The target is a four helix bundle protein from Bacteria, and the sequence shown may be one domain of it.

Target sequence: MSTFNDYRNLEVWQRAMGIAKEIYCLTKSFPPSELYGLTSQMRRATVSIPANIAEGWGRRYTAEFIRFLRQANGSRTELETHLLLSAKIGLSKQERIQPLLTELHILGKRLLRLERTLKQKKNS

Starting binder, a nanobody, with residues numbered sequentially along the chain: EVQLVESGGGQVETGGSLRLSCQASGSISSINSIAWFRQRPGKEREFVATISLTTDMITYGSSVKGRFTISRDNAKSTVYLQMNSLKPEDTAVYYCYAALDYGDSWGQGTQVTVSS

Predicted structure:
Amino acid sequence: MSTFNDYRNLEVWQRAMGIAKEIYCLTKSFPPSELYGLTSQMRRATVSIPANIAEGWGRRYTAEFIRFLRQANGSRTELETHLLLSAKIGLSKQERIQPLLTELHILGKRLLRLERTLKQKKNS
Amino acid sequence: EVQLVESGGGQVETGGSLRLSCQASGSISSINSIAWFRQRPGKEREFVATISLTTDMITYGSSVKGRFTISRDNAKSTVYLQMNSLKPEDTAVYYCYAALDYGDSWGQGTQVTVSS
Repeated sequence: MSTFNDYRNLEVWQRAMGIAKEIYCLTKSFPPSELYGLTSQMRRATVSIPANIAEGWGRRYTAEFIRFLRQANGSRTELETHLLLSAKIGLSKQERIQPLLTELHILGKRLLRLERTLKQKKNS
Repeated sequence: EVQLVESGGGQVETGGSLRLSCQASGSISSINSIAWFRQRPGKEREFVATISLTTDMITYGSSVKGRFTISRDNAKSTVYLQMNSLKPEDTAVYYCYAALDYGDSWGQGTQVTVSS
């Protein structure tokens, strides 16, 4: 019964936290010239994903939770774009970012599944 | 700097199992993650699995999810890929890949052949 009382038990939140740790590790190797560029942008985007999941969970209303899950998914696609760009401009190697791209894809599918589950509950 | 040596490849029947090993040596404290990639004949390299040595995150490619398991033995500086329920489409050269603080390193590859 603890699943209703703690957003930290949500798979999507746990995955988002893992991705965030990896983004901090990846961007640690970026040159100082990116401190206020892609380093900052990627860290902001990756932090926003679990934050929106947690905030949405904390709302009383299912429609609000769905809205925050959609915001989390927006940050997910923003982060994906930053990862792809980092490889395109030579800050990262494709092989280094590929596991992160795969995990972001998995997260996206799980966010969509959770939204669909919440919509079914709302409609019934 | 970092050397990776794969072993455990070979020939196996469809449905069989193999365990690949990737042993790291040299500046191993600089390794952030170890991954397996594979290259099927005439295809580009495909992501198989990774384990982060800094966060413990494990990620699998979609074609191997549920069938392959990645693990590590820190005492031996070795990462394993347990491959179960093997299919002919798993036939490939499997490469170990290390992402480092700066740069990367590849192993030489090990052949896995799954016969029908």

Every structure and every outcome described here is computed; none has been measured.

What happens if T55I and Y97R go in together? Thr55 sits in the binder's CDR2, where it rests against the target's Lys21. Tyr97, in CDR3, lies against the target's Glu95 and Arg96. The pair is predicted to destabilize the complex strongly, so neither substitution is kept. The model no longer gives a dependable placement for the binder, so there are no new contacts to read. Losing the aromatic ring at 97 may be part of the problem, but this round cannot separate the two changes.

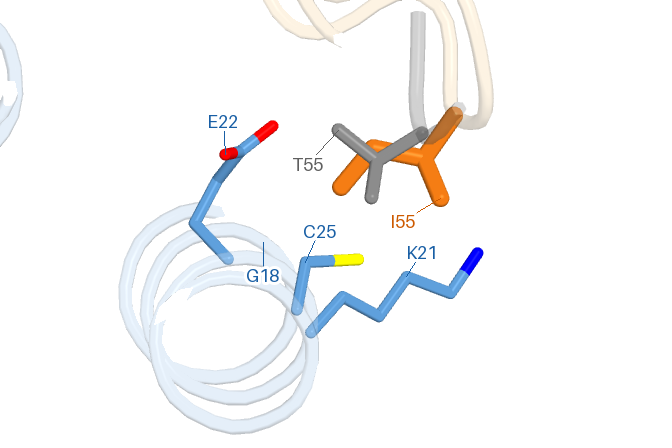
T55I laid onto the earlier design's pose, with the old side chain in gray, the new one in orange and the target's Gly18, Lys21, Glu22 and Cys25 in blue. In every panel, a dashed line is a polar contact in that particular model; the discussion ignores those that don't recur across predictions.

Can a greasy side chain stand in for an aromatic one at the tip of the interface, through Y102L? Tyr102 is a CDR3 residue that packs against the target's Ser29. The substitution is predicted to be damaging, though not drastically so, and the best design so far is still the starting one. Leu102 leaves Ser29 and settles against the neighboring Lys28 instead. Leucine has neither the ring nor the hydroxyl of tyrosine, which probably makes it a poorer partner for this polar patch.

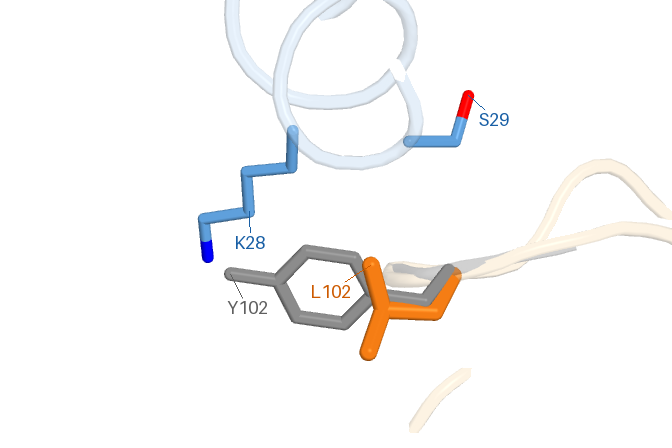
Y102L, with the old binder laid onto the new pose, beside the target's Lys28 and Ser29.

What do T54V and T55S do as a pair? They are neighbors in CDR2. Thr54 makes only a glancing approach to the target's Glu22, while Thr55 packs on Lys21. Together they are predicted to stabilize the complex, and both carry forward in the new best design so far. Val54 now packs on Lys21, and its backbone hydrogen-bonds to that same residue. Ser55 keeps its contact with Lys21 and adds a hydrogen bond to Glu22. A small polar residue plausibly suits the spot beside Glu22, but the two substitutions arrive together, so the gain can't be divided between them.

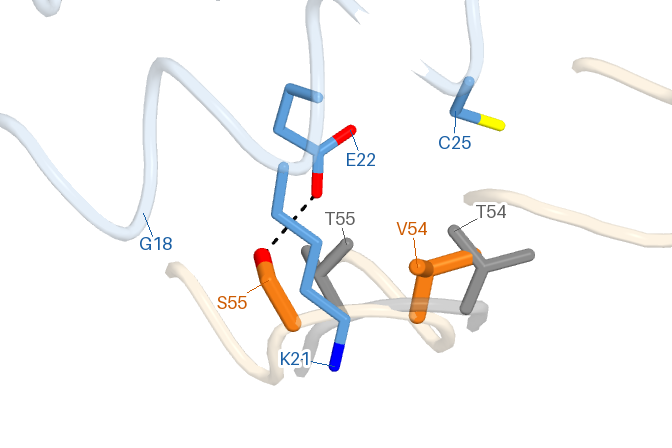
T54V/T55S near the target's Gly18, Lys21, Glu22 and Cys25.

Would a larger polar residue serve at 55, alongside a smaller one at 102? This round tries S55N/Y102V. Ser55 packs on the target's Lys21 and hydrogen-bonds to Glu22; Tyr102 packs on Ser29. The combination is predicted to be severely damaging, and the best design so far stands. No reliable binding arrangement emerges, so the fate of the individual contacts is unknown. Asparagine is bulkier than serine and valine lacks tyrosine's ring; either change could be at fault.

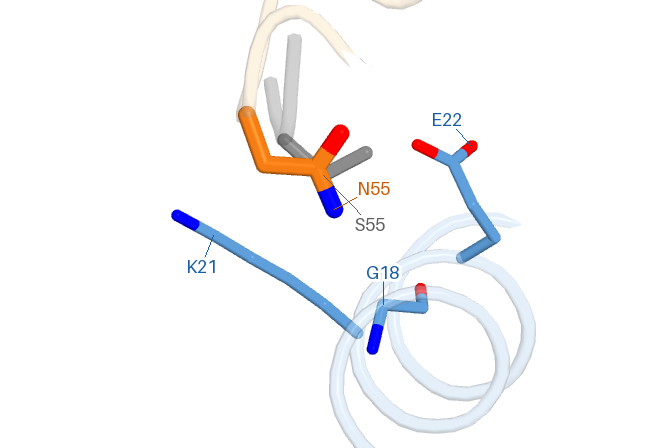
S55N laid onto the earlier design's pose, near the target's Gly18, Lys21 and Glu22.

How does the middle of CDR2 respond to M57H? Met57 reaches across the target's Gly18, Ile19 and Glu103, making it one of the broader contacts in this loop. Replacing it with histidine is predicted to destabilize the complex by a large margin, and methionine stays. The model cannot settle on a pose for the variant. One likely reason is polarity: histidine is a more polar and more rigid side chain than methionine, and may sit less comfortably against this partly nonpolar surface.

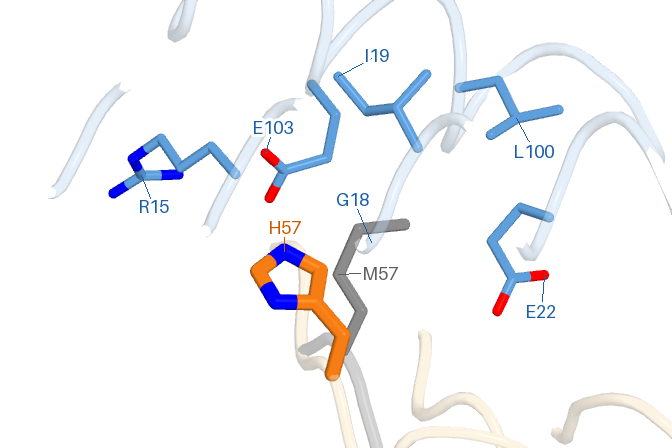
M57H laid onto the earlier design's pose, with the target's Arg15, Gly18, Ile19, Glu22, Leu100 and Glu103.

Can the interface take two new positive charges, I58K and Y97R? Ile58, in CDR2, only grazes the target's Glu103, while Tyr97 in CDR3 packs on Glu95. Both introduced side chains could in principle be drawn to those acidic residues. Even so, the pair is predicted to be strongly damaging and is dropped. The predicted complex loses its definition, leaving no contacts to compare. Opposite charge nearby is evidently not enough to rescue the pair, and nothing here says which substitution does the harm.

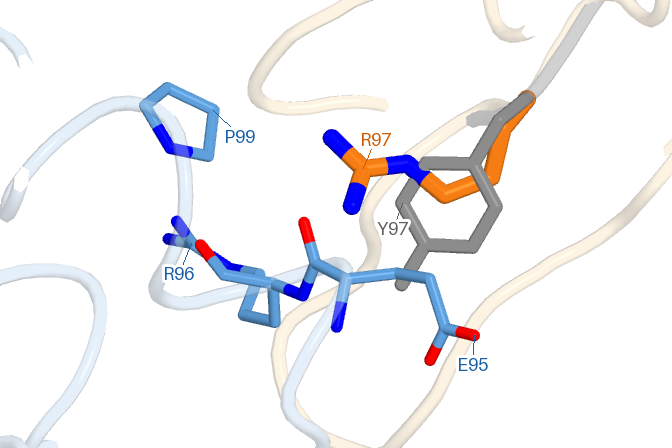
Y97R laid onto the earlier design's pose, near the target's Glu95, Arg96 and Pro99.

And Y97R by itself? The starting point is the same: Tyr97 packing on the target's Glu95. Alone, the substitution is predicted to destabilize the complex heavily, and tyrosine remains. Again there is no trustworthy pose. This shows that arginine at 97 is enough to spoil the prediction, while the effect of I58K remains unknown. The missing aromatic surface is a reasonable suspect.

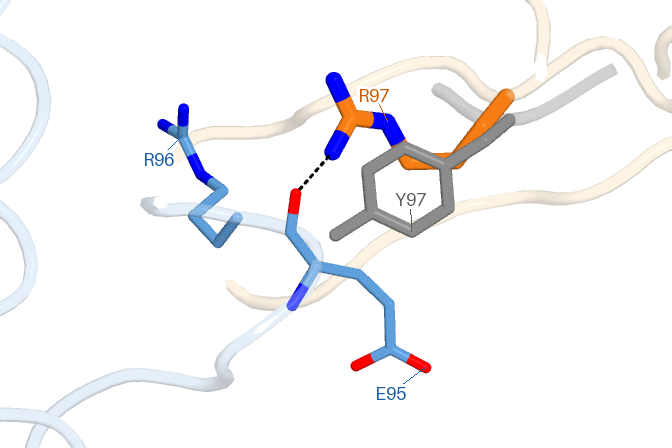
Y97R beside the target's Glu95 and Arg96.

What if the serine at 52 gains a negative charge, as S52D? Ser52 lies in CDR2 and hydrogen-bonds to the target's Glu22. The outcome is a large predicted loss: the substitution is expected to be highly damaging, and Ser52 stays in the best design so far. The model offers no confident arrangement for Asp52. The likely reason is simple electrostatics, since aspartate and glutamate are both negatively charged and would tend to repel each other.

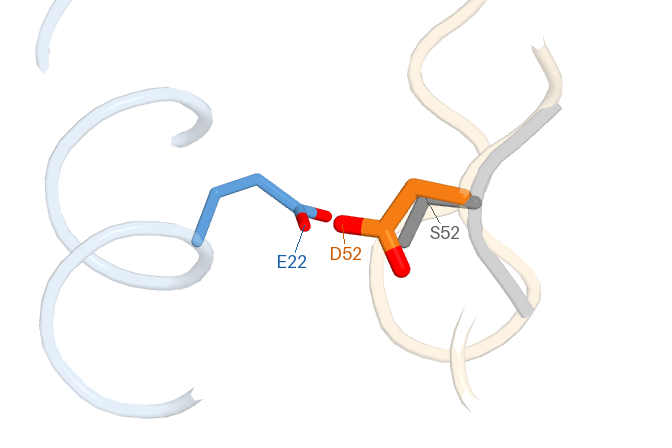
S52D laid onto the earlier design's pose, beside the target's Glu22.

Does S55N behave differently without a partner? Ser55 still packs on the target's Lys21 and hydrogen-bonds to Glu22. On its own, asparagine is predicted to be very damaging, and serine is retained. The binder's placement becomes uncertain once more. Asparagine is also polar, so polarity alone doesn't account for the loss; its extra size is the more likely difficulty. The result also shows that S55N needs no help from Y102V to do serious predicted harm.

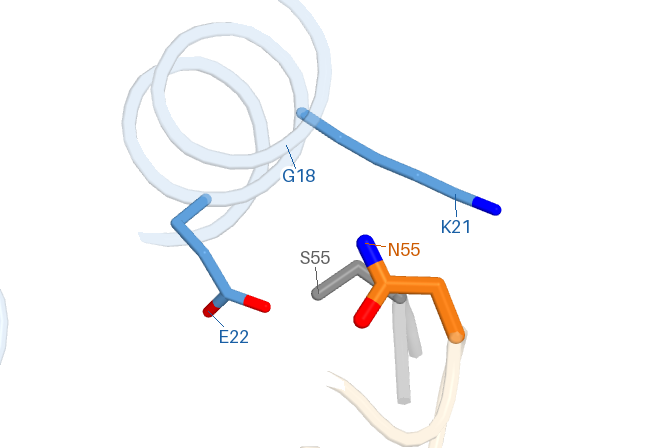
S55N laid onto the earlier design's pose, with the target's Gly18, Lys21 and Glu22.

How do two CDR3 tyrosines fare when each gives up a different feature, in Y97T/Y102F? Threonine keeps a hydroxyl but loses the ring; phenylalanine keeps the ring but loses the hydroxyl. Tyr97 packs on the target's Glu95 and Tyr102 on Ser29. The double substitution is predicted to destabilize the complex greatly, so both tyrosines stay. No clear pose survives. The loss of the ring at 97 may well contribute, but Y102F is never seen alone here and can't be judged.

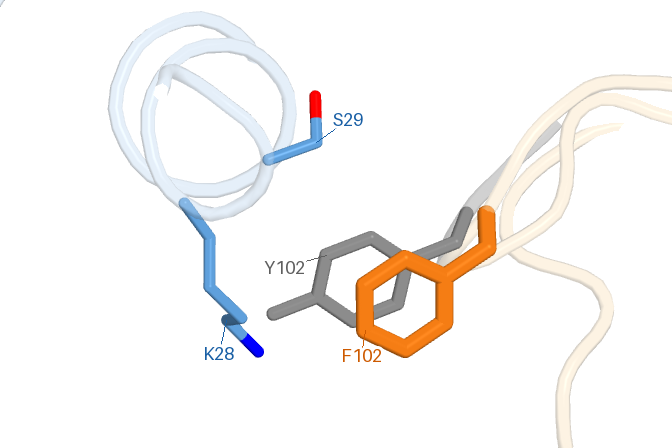
Y102F laid onto the earlier design's pose, near the target's Lys28 and Ser29.

If a positive charge is a poor fit at 97, is a negative one better? Y97D puts aspartate where Tyr97 packs on the target's Glu95, with Arg96 next door. The prediction is again heavily unfavorable, and the best design so far is unchanged. The modelled complex is too uncertain to yield contacts. Aspartate is small, has no aromatic ring and carries the same charge as Glu95, so it is probably a weak replacement for tyrosine's broad surface.

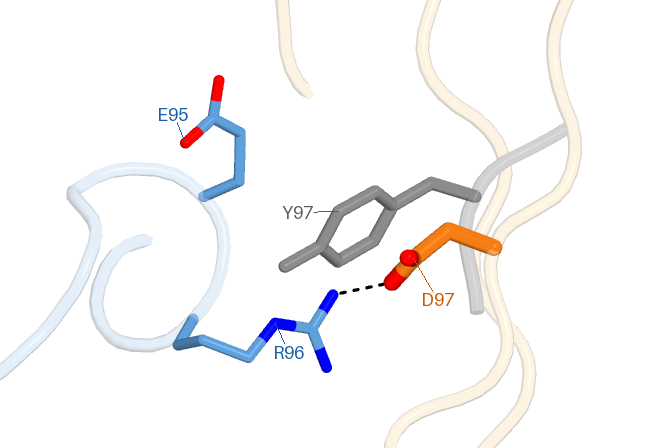
Y97D beside the target's Glu95 and Arg96.

What follows when CDR2 becomes more polar at two places, with V54Q/M57R? Val54 packs on the target's Lys21 and hydrogen-bonds to it through its backbone. Met57 packs on Gly18, Ile19 and Glu103. This exchange is predicted to be extremely damaging, and neither substitution is adopted. No convincing interface forms in the model. Swapping two nonpolar side chains for polar ones may cost favorable packing, though the round doesn't reveal how much each contributes.

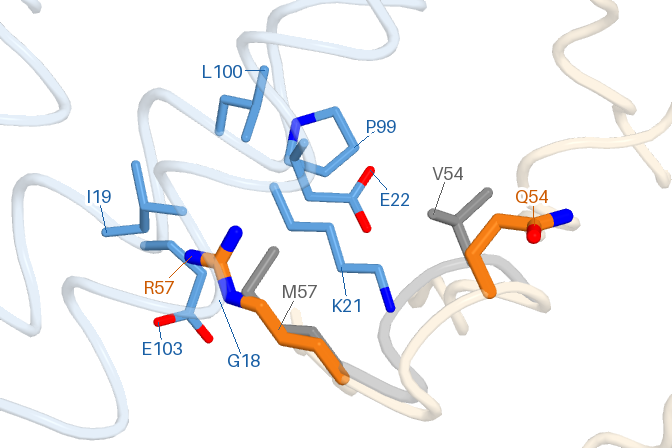
V54Q/M57R laid onto the earlier design's pose, with the target's Gly18, Ile19, Lys21, Glu22, Pro99, Leu100 and Glu103.

Could position 97 prefer a side chain that is nonpolar and uncharged? Y97L tests this, replacing the tyrosine that packs on the target's Glu95. Leucine is predicted to destabilize the complex by a wide margin, so Tyr97 holds its place. As with arginine and aspartate, no dependable pose results. Leucine brings bulk without charge, so charge cannot be the whole story; what all three lack is an aromatic ring.

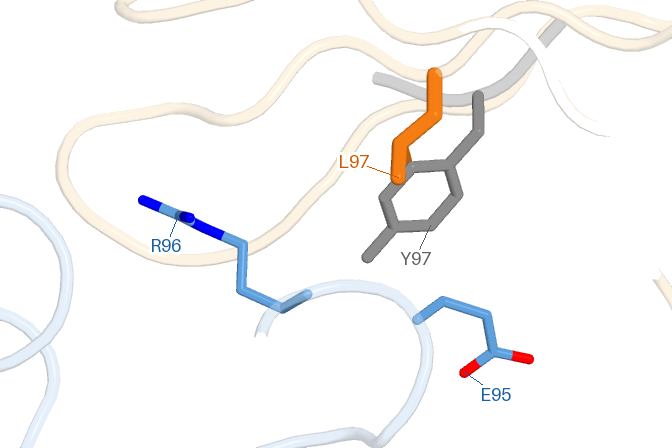
Y97L beside the target's Glu95 and Arg96.

What can a substitution do where the binder makes no steady contact? L53Y changes a CDR2 residue that has no lasting target partner. It is predicted to be advantageous, and Tyr53 joins Val54 and Ser55 in the best design so far. Yet Tyr53 doesn't gain a steady contact either. The one visible difference is next to it in the loop, where Ser55 now also packs on the target's Glu22. Whether that accounts for the improvement is unclear: the contacts alone don't explain it.

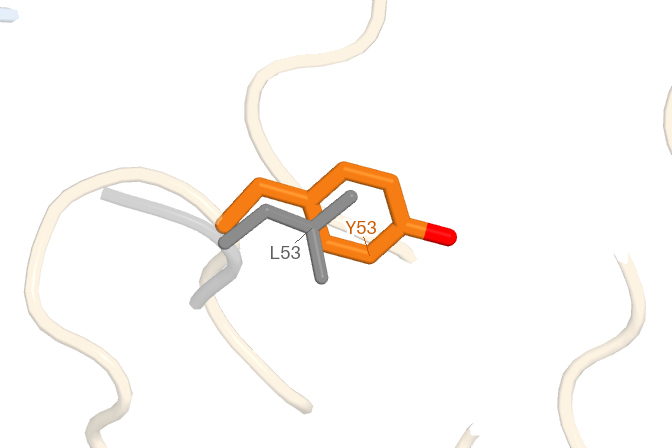
L53Y in CDR2, with no target residue close enough to be drawn.

Does an even larger aromatic work at 97 when position 55 changes too? The round pairs S55N with Y97W. Ser55 packs on the target's Lys21 and Glu22 and hydrogen-bonds to Glu22; Tyr97 packs on Glu95 and Arg96. Together, the substitutions are predicted to be profoundly damaging, and both are left behind. The pose is again unreliable. Because S55N already fails alone, this says little about tryptophan, which keeps an aromatic ring but has not been isolated.

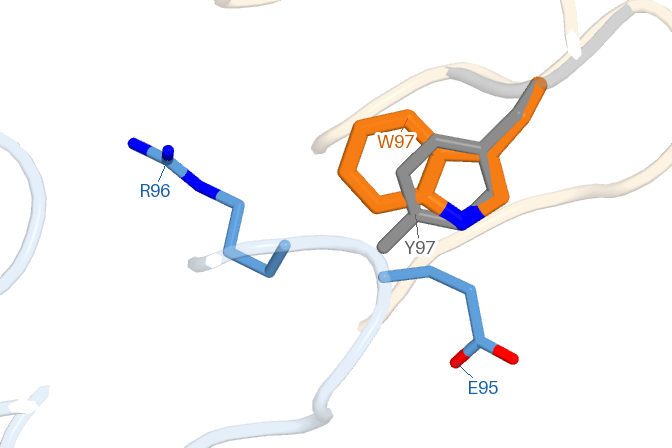
Y97W laid onto the earlier design's pose, near the target's Glu95 and Arg96.

Is the hydrogen bond at 59 worth keeping? T59V removes it. Thr59, at the end of CDR2, packs on the target's Thr102 and Glu103 and hydrogen-bonds to Glu103. Despite that loss, the substitution is predicted to stabilize the complex, and Val59 enters the best design so far. It keeps the packing on both residues, and Met57 now also packs on Leu100. Valine is close to threonine in size but less polar, which may favor a snug, nonpolar contact here.

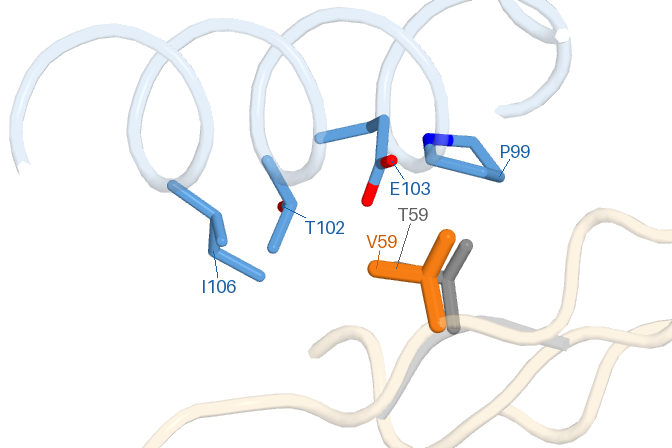
T59V near the target's Pro99, Thr102, Glu103 and Ile106.

What if that hydrogen bond returns on a bigger side chain, as V59H? Val59 packs on the target's Thr102 and Glu103. Histidine is predicted to be severely damaging, and valine remains. This time the contacts are visible: His59 touches Pro99, Thr102 and Glu103 and hydrogen-bonds to Glu103. Elsewhere, the binder's Phe47 loses Pro99 and Thr102, and Ser55 loses its packing on Lys21. The larger ring probably crowds its neighbors, so more contacts at one position don't mean a better interface.

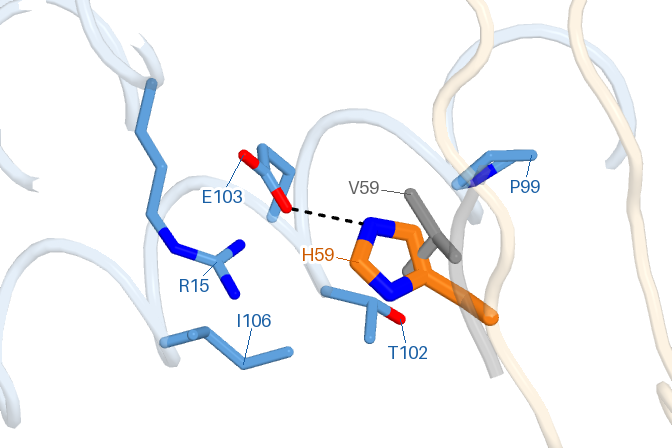
V59H with the target's Arg15, Pro99, Thr102, Glu103 and Ile106.

How much rests on the acidic residue at 104? D104G strips away its side chain. Asp104, in CDR3, packs on the target's Lys93 and forms a salt bridge with it. Glycine is predicted to destabilize the complex very strongly, and aspartate is kept. The model finds no secure pose without it. Glycine carries no charge to pair with lysine, so the lost salt bridge is the natural explanation.

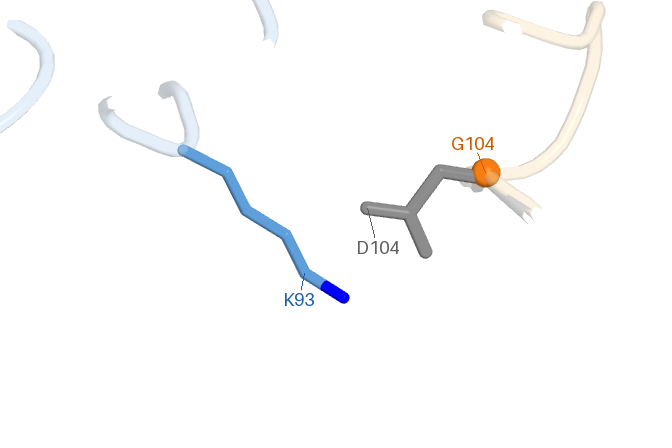
D104G laid onto the earlier design's pose, beside the target's Lys93.

Can Met57 be trimmed to a small nonpolar residue, through M57A? In the best design so far, the methionine packs on the target's Glu22, Leu100 and Glu103. The change is predicted to be damaging, though less so than histidine at the same position, and Met57 stays. Ala57 only skims Glu103, and Ser55 loses its packing on Lys21. Alanine is nonpolar but short, so lost reach is a likely reason.

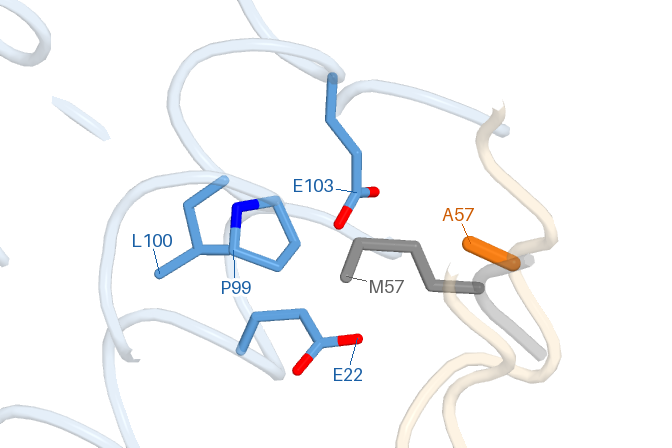
M57A near the target's Glu22, Pro99, Leu100 and Glu103.

The overall best is therefore the starting nanobody with L53Y/T54V/T55S/T59V, predicted to be a far better binder than the original.

Final design: EVQLVESGGGQVETGGSLRLSCQASGSISSINSIAWFRQRPGKEREFVATISYVSDMIVYGSSVKGRFTISRDNAKSTVYLQMNSLKPEDTAVYYCYAALDYGDSWGQGTQVTVSS

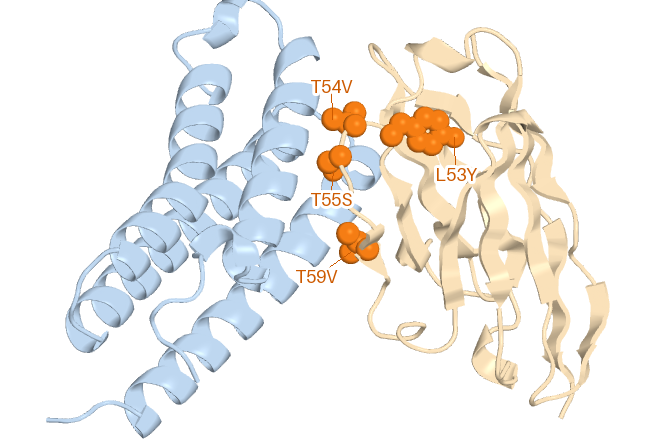
The whole final complex, with the target in pale blue, the binder in pale orange and the side chains that differ from the start shown as orange spheres.

What does this target want from a binder? The predictions favor a CDR2 that combines small polar residues with nonpolar ones. Beside the target's Lys21 and Glu22, serine suits positions 52 and 55; avoid aspartate at 52 and asparagine at 55. Valine at 54 looks favorable, though it was only tested alongside other changes. Position 57 favors a long, nonpolar methionine near Glu22, Leu100 and Glu103, and position 59 a compact valine against Thr102 and Glu103, not a histidine. Tyrosine at 53 helps for reasons the contacts leave open.

In CDR3, keep tyrosine at 97 against Glu95 and Arg96: arginine, aspartate and leucine each fail alone, while threonine and tryptophan were only tried in pairs. Tyrosine at 102, near Ser29, is preferred to leucine, and an acidic residue at 104 should stay to pair with Lys93. The framework's Phe37, Phe47 and Trp106 also line the predicted interface, around Glu95, Gln98, Pro99 and Thr102, but none was varied, so their importance remains an inference.